# Mutating an antibody against a Cytophagaceae thioredoxin family protein

The target is a thioredoxin family protein from Cytophagaceae, and the binder is an antibody Fv. All structures and binding effects here are computed; none is measured.

Target sequence: MKKLLSILFLALLTLPAFAEGDGVNFFEGSFRQALAKAKKEKKMVMLDAYTSWCGPCKVLKNKVFPNKELGAYINEHFVSIGVDMEAGEGPALANMYPVEGYPTILFLDASGKIKKKVLGLPQGGAKELLGVAKNIK

Starting antibody: VH: EVKLVESGGGLGQPGGSLRLSCATSGFTGGPDSDNWARQPPGKALEWLGFIDPNGGSTTTEYSASVKGRFTISRDNSQGILYLQMNTLRAEDSATYYCARYGEYYGPYWGQGTSVTVSS VL: DVLMTQTPLSLPVSLGDQASISCRFSQSLKNSRFNNDLEWYLQKSGQSPKLLIYKASNRYSGVPDRFSGSGSGTDFTLKISRVEAEDLGVYYCFQLVDIPYTFGGGTKLEIK

Here is the predicted structure of the unmutated complex.
């Protein structure tokens, strides 16, 4: 009775996290760790290159990436990482992936090769970005 | 020796229009974000909006106080930032500043240009 | 819109004193990516604002090390370890965390 109730209670409290979270989930590790995770999970990498002063970067993060349909697709197929290109490992990554402006979204394979580059804020918002992601070969 | 210089300030009429210019020089290129702010006499600074033309796609955003009345635009070939001020009100009387954020060197501010809207 | 409260509105000091100026957001911010996008400015009479601190704690080029910024999330502080005459003027915080961007109400640093 007591042991059975404890097991049932713990099982009921451990709901799968995949039923939570709207929009794109961003990996909180290093770029190298994002590549390793993508390789292990047989996913690609979506790199969001931004800066602290970039206004469109804030629009992208606050109004595009929270989209539920975009998040469902991106989270299934990509490890997503945001990089401030002027802080932390950002300057080193800017040498490896030069960008003309911000935001720049890079779709990479698990080895770090560019498959698609999206410069600027997508005018069609989340729906446009979803279409781009689905068409990567 | 980067420089921003505002011009076009002066006396306006309620309901009228003014266009402010911000000439930019000495910048070597790269990504930037151009902003307008203002300061009424004796009052705090107020952010008005930005224009960010990165990626061949132009993004503009405005404060609620000026949205629908003011328009920010930019002539990249001449390096001039504009603020078109329509439907002027007395509370638009202020010193107007342009400011540029850029990669590793922002923000830079202009000296300001004064606008007075008489009633 | 993100509301900021800057305190105090007036800060009388003697030269050589330590000064402390605060900015606080009115509500908790959930966007951890940009939560340190706060700047501090000094504006002297008749001049344009001059950047002192960016990203909450980074001194801008040429700013004396007596200026320091700290804080994250909703509470931010500018400290001046020893006030000098050239430090007098009005200080503003400016948030780039969310659009629309906003300035604090200002703090006048003045002689007692």
């Amino acid at each position: 009775m007591k042991k059975l109730l404890s097991i049932l209670f713990l099982a009921l409290l451990t709901l799968p996290a995949f039923a939570e979270g709207d929009g794109v989930n961003f990996f909180e590790g290093s770029f190298r760790q994002a590549l390793a995770k993508a390789k292990k999970e047989k996913k690609m990498v979506m790199l969001d290159a931004y800066t602290s002063w970039c206004g469109p970067c804030k629009v992208l993060k606050n109004k595009v990436f929270p989209n539920k349909e975009l998040g469902a697709y991106i989270n299934e197929h990509f490890v997503s990482i945001g990089v401030d290109m002027e802080a932390g490992e950002g300057p080193a990554l800017a040498n490896m992936y030069p960008v003309e402006g911000y935001p720049t979204i890079l779709f990479l394979d698990a080895s770090g090769k560019i498959k698609k580059k999206v410069l600027g804020l997508p005018q069609g918002g989340a729906k446009e970005l979803l279409g781009v992601a689905k068409n990567i070969k | 020796e980067v420089k921003l210089v505002e011009s076009g300030g002066g006396l306006g009429q309620p309901g009228g229009s003014l266009r402010l210019s911000c000439a930019t020089s000495g910048f070597t290129g790269g990504p930037d974000s151009d902003n307008w702010a203002r300061q009424p006499p004796g009052k705090a600074l107020e952010w008005l909006g930005f224009i960010d033309p990165n990626g061949g796609s132009t993004t503009t955003e405005y404060s609620a106080s000026v949205k629908g009345r003011f328009t920010i635009s930019r002539d990249n070939s001449q390096g001039i930032l504009y603020l078109q001020m329509n439907t002027l009100r007395a509370e638009d009387s202020a010193t107007y500043y342009c400011a540029r954020y850029g990669e590793y060197y922002g923000p830079y501010w202009g000296q300001g240009t004064s606008v007075t809207v008489s009633s | 819109d993100v509301l900021m409260t800057q305190t105090p509105l007036s800060l009388p000091v003697s030269l050589g004193d330590q000064a402390s100026i605060s900015c606080r957001f009115s509500q908790s911010l959930k966007n951890s990516r940009f939560n340190n996008d706060l700047e501090w400015y000094l504006q002297k009479s008749g001049q344009s604002p001059k950047l002192l601190i960016y990203k909450a704690s980074n001194r801008y080029s040429g700013v004396p090390d007596r200026f320091s910024g700290s804080g994250s999330g909703t509470d931010f502080t500018l400290k001046i370890s020893r006030v000098e005459a050239e430090d007098l003027g009005v200080y503003y915080c400016f948030q780039l965390v969310d659009i629309p961007y906003t300035f604090g109400g200002g703090t006048k640093l003045e002689i007692k």

The site centers on the target's W53-C54-G55-P56-C57-K58 segment, flanked by D48, Y50, D84 and loops around Y102 and L121. Numbering is sequential along each chain, not an antibody scheme. Each candidate is compared with the parent sequence, the best design so far.

## Light-chain Y101F

Light-chain Y101, in CDR-L3, packs against target K58. Is Y101F predicted to be harmful or helpful?

Prediction: Very harmful, apparently. Phenylalanine still packs against K58, so the contacts leave the drop unexplained, though the missing hydroxyl is the natural suspect.

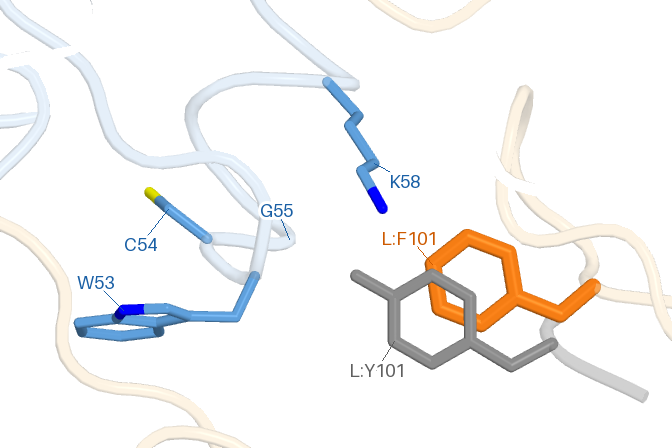
Light-chain Y101F beside target W53, C54, G55 and K58, with the old side chain gray, the new one orange and target residues blue. The close-ups each come from a single predicted structure, whose polar contacts are dashed; the description keeps to bonds found in a majority of the models.

## Heavy-chain G102T

Heavy-chain G102, in CDR-H3, only grazes target W53 and E86. Would the G102T candidate be expected to bind better or worse than the parent sequence?

Prediction: Better, and G102T is carried forward. Threonine also makes little contact, but heavy-chain E103 gains a hydrogen bond to target Y102 and light-chain I99 meets target K58, while light-chain D37 loses its salt bridge to K58. Replacing flexible glycine may steady the loop.

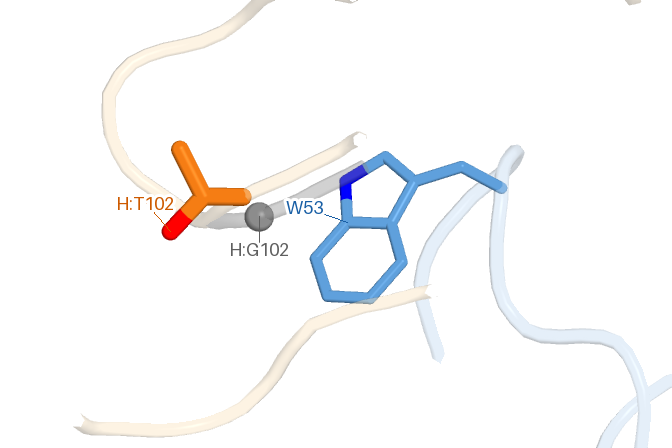
Heavy-chain G102T near target W53.

## Heavy-chain S33K and light-chain S32K

Heavy-chain S33, in CDR-H1, packs against target W53; light-chain S32, in CDR-L1, has no lasting contact. What is the computed net effect of making both lysine?

Prediction: A net loss in binding. Heavy-chain K33 keeps the packing and hydrogen-bonds to the W53 backbone, while light-chain K32 stays free. However, heavy-chain P31 leaves target G101 and Y102. The long lysine may shift CDR-H1, but neither mutation is isolated.

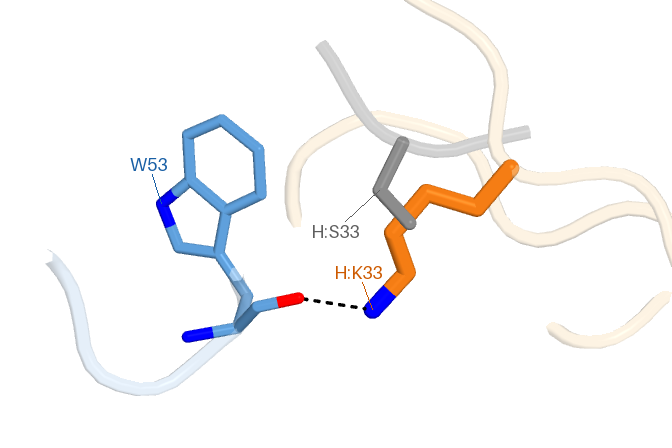
Heavy-chain S33K beside target W53.

## Light-chain K55Y and L96R

Light-chain K55, in CDR-L2, touches target S52 and forms a salt bridge with target D84. L96, in CDR-L3, packs against target W53, and its backbone hydrogen-bonds to target K58. Is this pair likely to hurt or help?

Prediction: It appears to hurt badly. Tyrosine loses both of the lysine's contacts. Arginine keeps the backbone bond and adds one to the S52 backbone, but puts positive charge near K58. The lost bridge and the repulsion could both contribute.

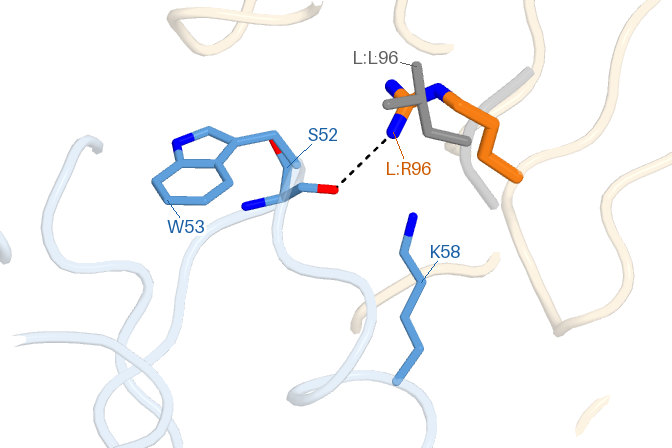
Light-chain L96R among target S52, W53 and K58.

## Heavy-chain D52S and light-chain Y101F

Heavy-chain D52, in CDR-H2, hydrogen-bonds to the target G55 backbone and packs against target P56. Light-chain Y101 now hydrogen-bonds to target K58 as well as packing there. Should this candidate bind better or worse?

Prediction: Far worse than the parent sequence. Both positions keep their packing but lose their hydrogen bonds. Y101F alone was already costly, so the share due to D52S is unknown.

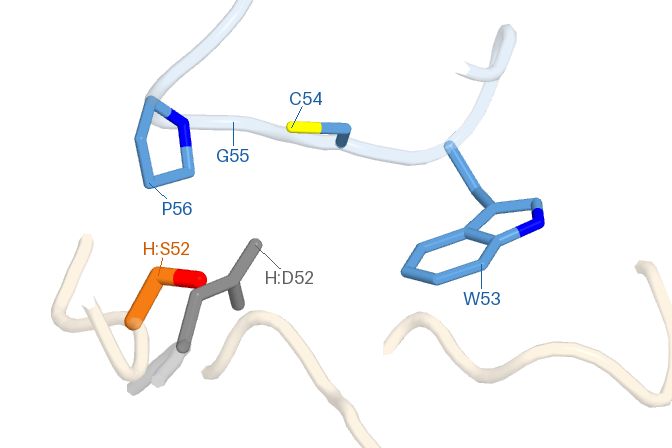
Heavy-chain D52S beside target W53, C54, G55 and P56.

## Light-chain S32N

Light-chain S32 makes no consistent contact with the target. What is the modelled net effect of S32N on binding?

Prediction: Essentially none, so the parent sequence stays. Asparagine makes no lasting contact either, and neighboring light-chain N31 loses its hydrogen bond to target N62 at no evident cost. A small polar swap seems tolerable at this margin.

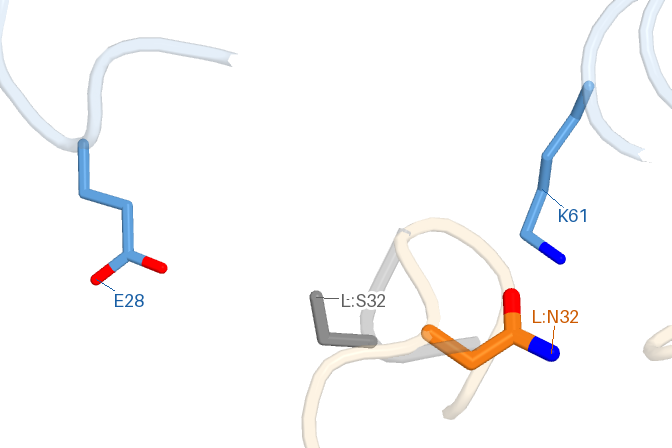
Light-chain S32N near target E28 and K61.

## Heavy-chain Y101H and T102V

In CDR-H3, heavy-chain Y101 packs against target W53, and T102 brushes target W53 and E86. Are these mutations predicted to be harmful or helpful?

Prediction: Very harmful, it seems. Histidine keeps the packing and adds a hydrogen bond to W53, while valine makes no stable contact. The smaller ring or the loss of threonine's hydroxyl could be responsible.

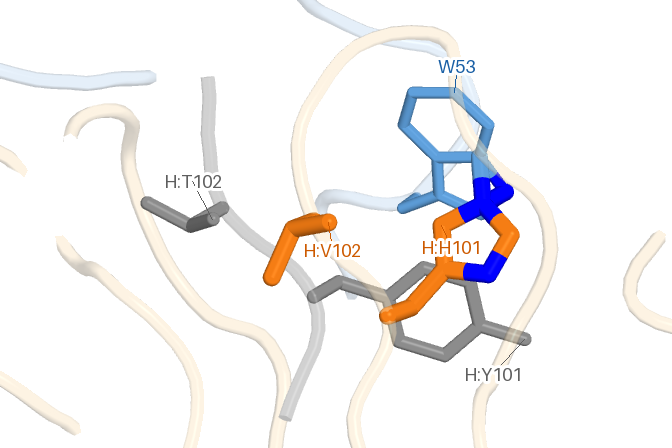
Heavy-chain Y101H and T102V beside target W53.

## Heavy-chain Y101N

Heavy-chain Y101 rests its ring against target W53. Would Y101N be expected to strengthen or weaken binding?

Prediction: Binding is weaker than with the parent sequence. Asparagine scarcely reaches W53, and heavy-chain E103 loses its bond to target Y102 and approaches the like-charged target E86. The tryptophan probably needs a broad aromatic partner here.

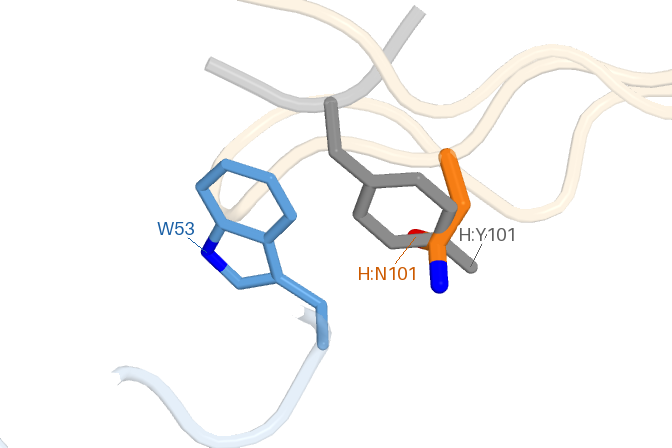
Heavy-chain Y101N near target W53.

## Heavy-chain Y101H and light-chain I99N

Heavy-chain Y101 packs against target W53, and light-chain I99, in CDR-L3, against target K58. What is the computed net effect of changing both?

Prediction: A large loss in binding. Histidine still meets W53, but asparagine only skims target G55, K58 and V59. Isoleucine may better suit lysine's hydrocarbon stem. Both candidates containing Y101H fare badly, though neither tests it alone.

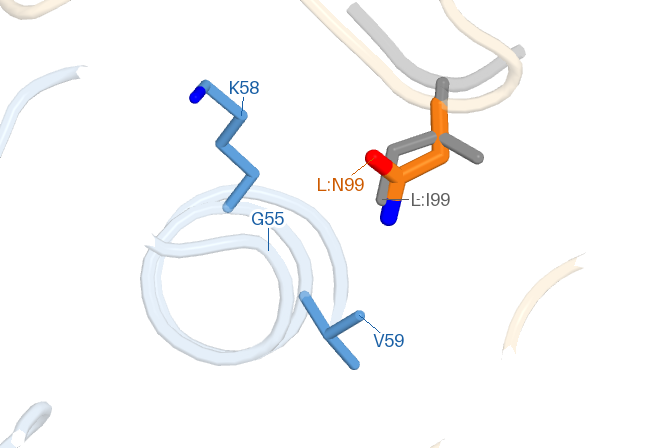
Light-chain I99N near target G55, K58 and V59.

## Heavy-chain F50Y

Heavy-chain F50, in CDR-H2, lies against target G55. Is F50Y likely to be harmful or helpful?

Prediction: Neither, apparently, and F50 stays. Tyrosine keeps the packing and hydrogen-bonds to the G55 backbone. The new bond may merely repay the cost of taking the hydroxyl out of water.

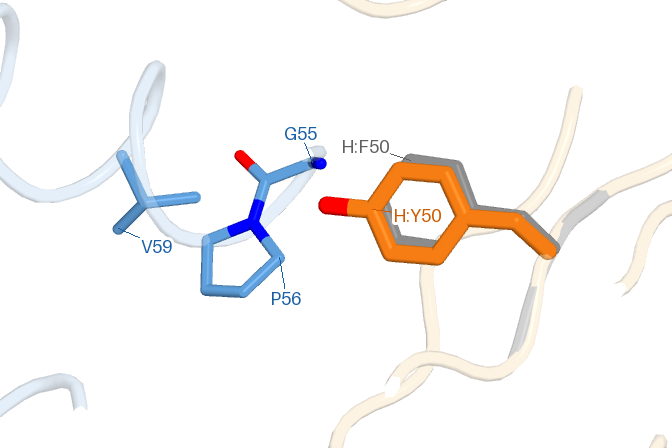
Heavy-chain F50Y beside target G55, P56 and V59.

## Heavy-chain N54D

Heavy-chain N54, in CDR-H2, packs against target P56, G120 and L121 and hydrogen-bonds to the L121 backbone. Should the N54D candidate bind better or worse?

Prediction: Much worse than the parent sequence. Aspartate keeps all these contacts, so they do not explain the result. Burying a negative charge against this largely nonpolar patch is a plausible cost.

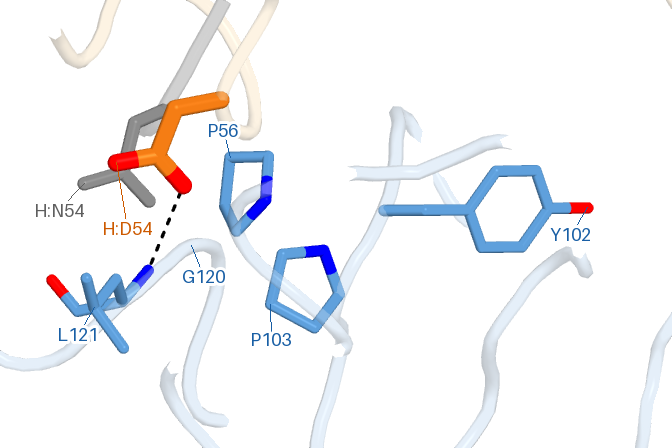
Heavy-chain N54D among target P56, Y102, P103, G120 and L121.

## Light-chain K55N

Light-chain K55 touches target S52 and pairs with target D84. What is the modelled net effect of K55N?

Prediction: A large loss in binding. Asparagine, short and neutral, holds neither contact. Together with the earlier tyrosine candidate, this suggests that the position needs both reach and positive charge.

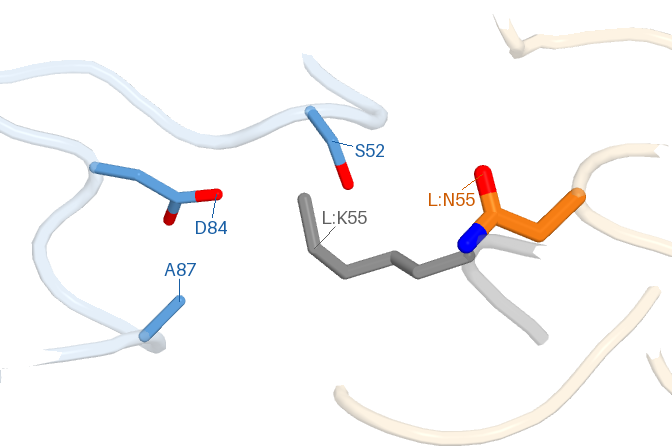
Light-chain K55N near target S52, D84 and A87.

## Heavy-chain D32F and light-chain R33H

Heavy-chain D32, in CDR-H1, grazes target W53. Light-chain R33, in CDR-L1, forms a salt bridge with target D48 and packs against target Y50 and K61. Is this pair predicted to be harmful or helpful?

Prediction: Helpful, apparently, and both mutations are carried forward. Phenylalanine hardly touches W53. Histidine keeps the packing, adds target F26, and hydrogen-bonds to D48 and, through its backbone, to Y50. Light-chain D37 also regains its bridge to target K58. A compact ring may suit this aromatic patch, but the credit belongs to the pair.

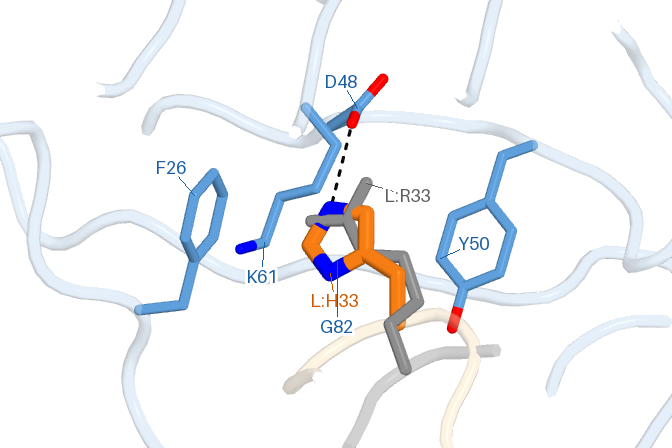
Light-chain R33H among target F26, D48, Y50, K61 and G82.

## Heavy-chain T59D and light-chain D37G

Heavy-chain T59, in CDR-H2, packs against target P56. Light-chain D37, in CDR-L1, touches target S52 and bridges to target K58. Would this candidate be expected to bind better or worse?

Prediction: Far worse than the parent sequence. Aspartate barely reaches P56, and glycine loses both contacts. Either a charge beside the proline or the missing partner for K58 could account for it.

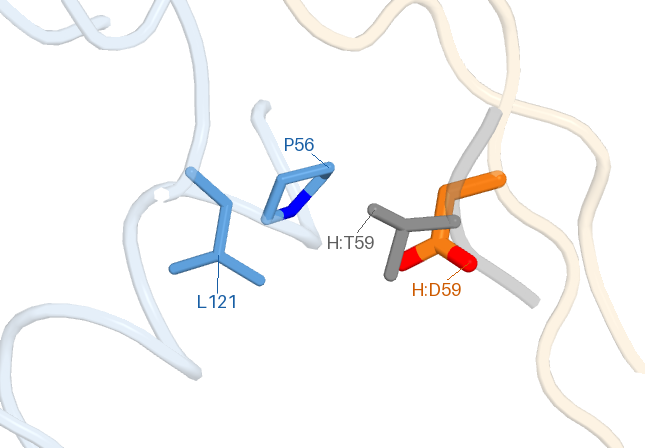
Heavy-chain T59D near target P56 and L121.

## Light-chain Y101R

Light-chain Y101 both packs against and hydrogen-bonds to target K58. What is the computed net effect of Y101R?

Prediction: A large loss in binding. Arginine abandons K58 and bonds to the target W53 backbone instead. That apparently cannot replace tyrosine's two roles, and positive charge is a poor match for lysine.

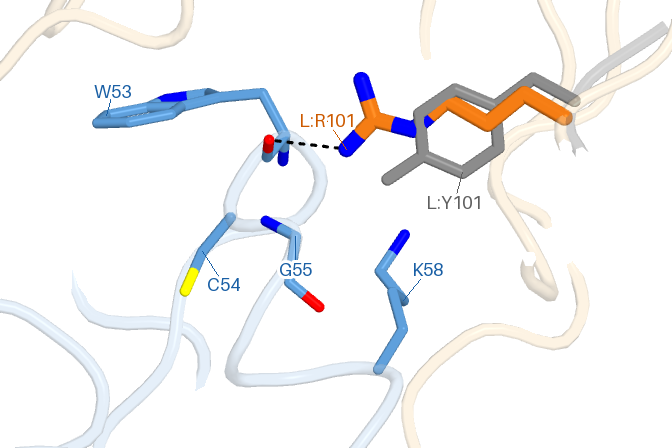
Light-chain Y101R beside target W53, C54, G55 and K58.

## Heavy-chain G55K and light-chain Y101Q

Heavy-chain G55, in CDR-H2, brushes target L119 and G120, while light-chain Y101 holds target K58. Are these mutations likely to hurt or help?

Prediction: They appear to hurt. The new lysine packs against L119, but glutamine scarcely touches K58, and light-chain D37 loses its bridge there. Earlier replacements of this tyrosine point toward Y101Q, although the effect of G55K alone is unknown.

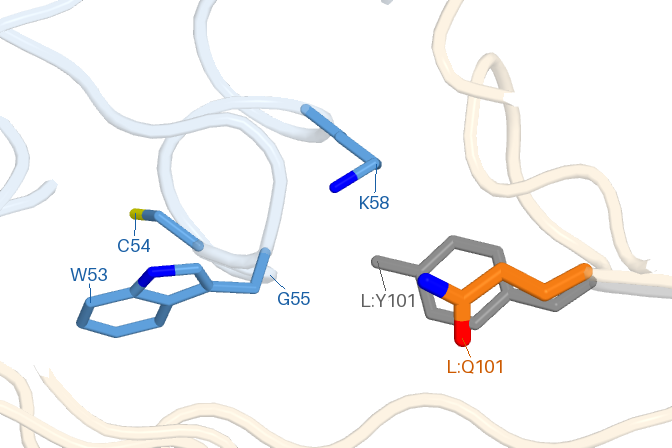
Light-chain Y101Q near target W53, C54, G55 and K58.

## Heavy-chain F32Q

Heavy-chain F32 makes only glancing contact with target W53. Should the F32Q candidate bind better or worse?

Prediction: Neither; about the same, so F32 stays. Glutamine is just as peripheral, suggesting that the ring is dispensable. The earlier gain may therefore come from light-chain R33H, from removing heavy-chain D32, or from both.

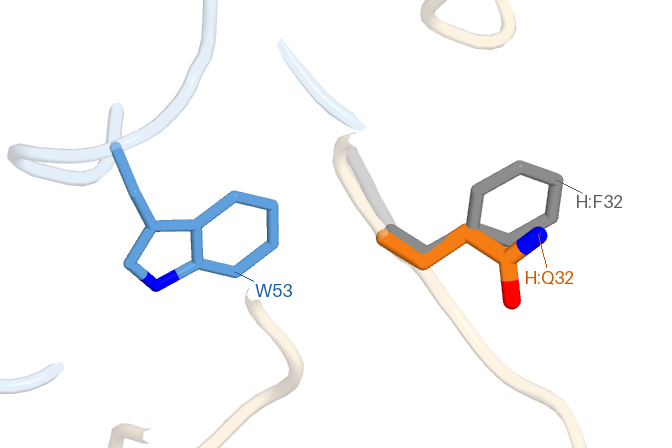
Heavy-chain F32Q near target W53.

## The final design

The best design carries heavy-chain D32F and G102T and light-chain R33H. It is predicted to bind far better than the starting antibody, with a confidently modelled interface.

Final antibody: VH: EVKLVESGGGLGQPGGSLRLSCATSGFTGGPFSDNWARQPPGKALEWLGFIDPNGGSTTTEYSASVKGRFTISRDNSQGILYLQMNTLRAEDSATYYCARYTEYYGPYWGQGTSVTVSS VL: DVLMTQTPLSLPVSLGDQASISCRFSQSLKNSHFNNDLEWYLQKSGQSPKLLIYKASNRYSGVPDRFSGSGSGTDFTLKISRVEAEDLGVYYCFQLVDIPYTFGGGTKLEIK

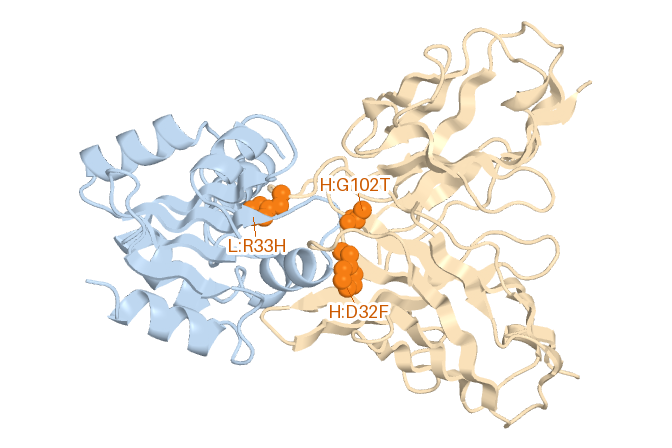
The whole final complex, with the target pale blue, the binder pale orange and side chains that differ from the start as orange spheres.

## What this target wants from a binder

The predictions favor surrounding target K58 with light-chain Y101, keeping both ring and hydroxyl, supported by nonpolar light-chain I99 and acidic D37, although those two change only in paired mutations. They favor a long, positive side chain at light-chain 55 for target D84, and tyrosine at heavy-chain 101 against target W53.

Around target G55, P56 and L121, they favor neutral asparagine at heavy-chain 54 and accept phenylalanine or tyrosine at heavy-chain 50. Heavy-chain D52 and T59 are sensible to keep, though neither is tested alone. Threonine is preferred to glycine at heavy-chain 102, and histidine at light-chain 33 appears to suit target F26, D48 and Y50. Position 32 on each chain tolerates some variation.

The predictions argue against positive charge beside target K58, added negative charge near target P56, and giving up established packing or charge pairing for a new hydrogen bond.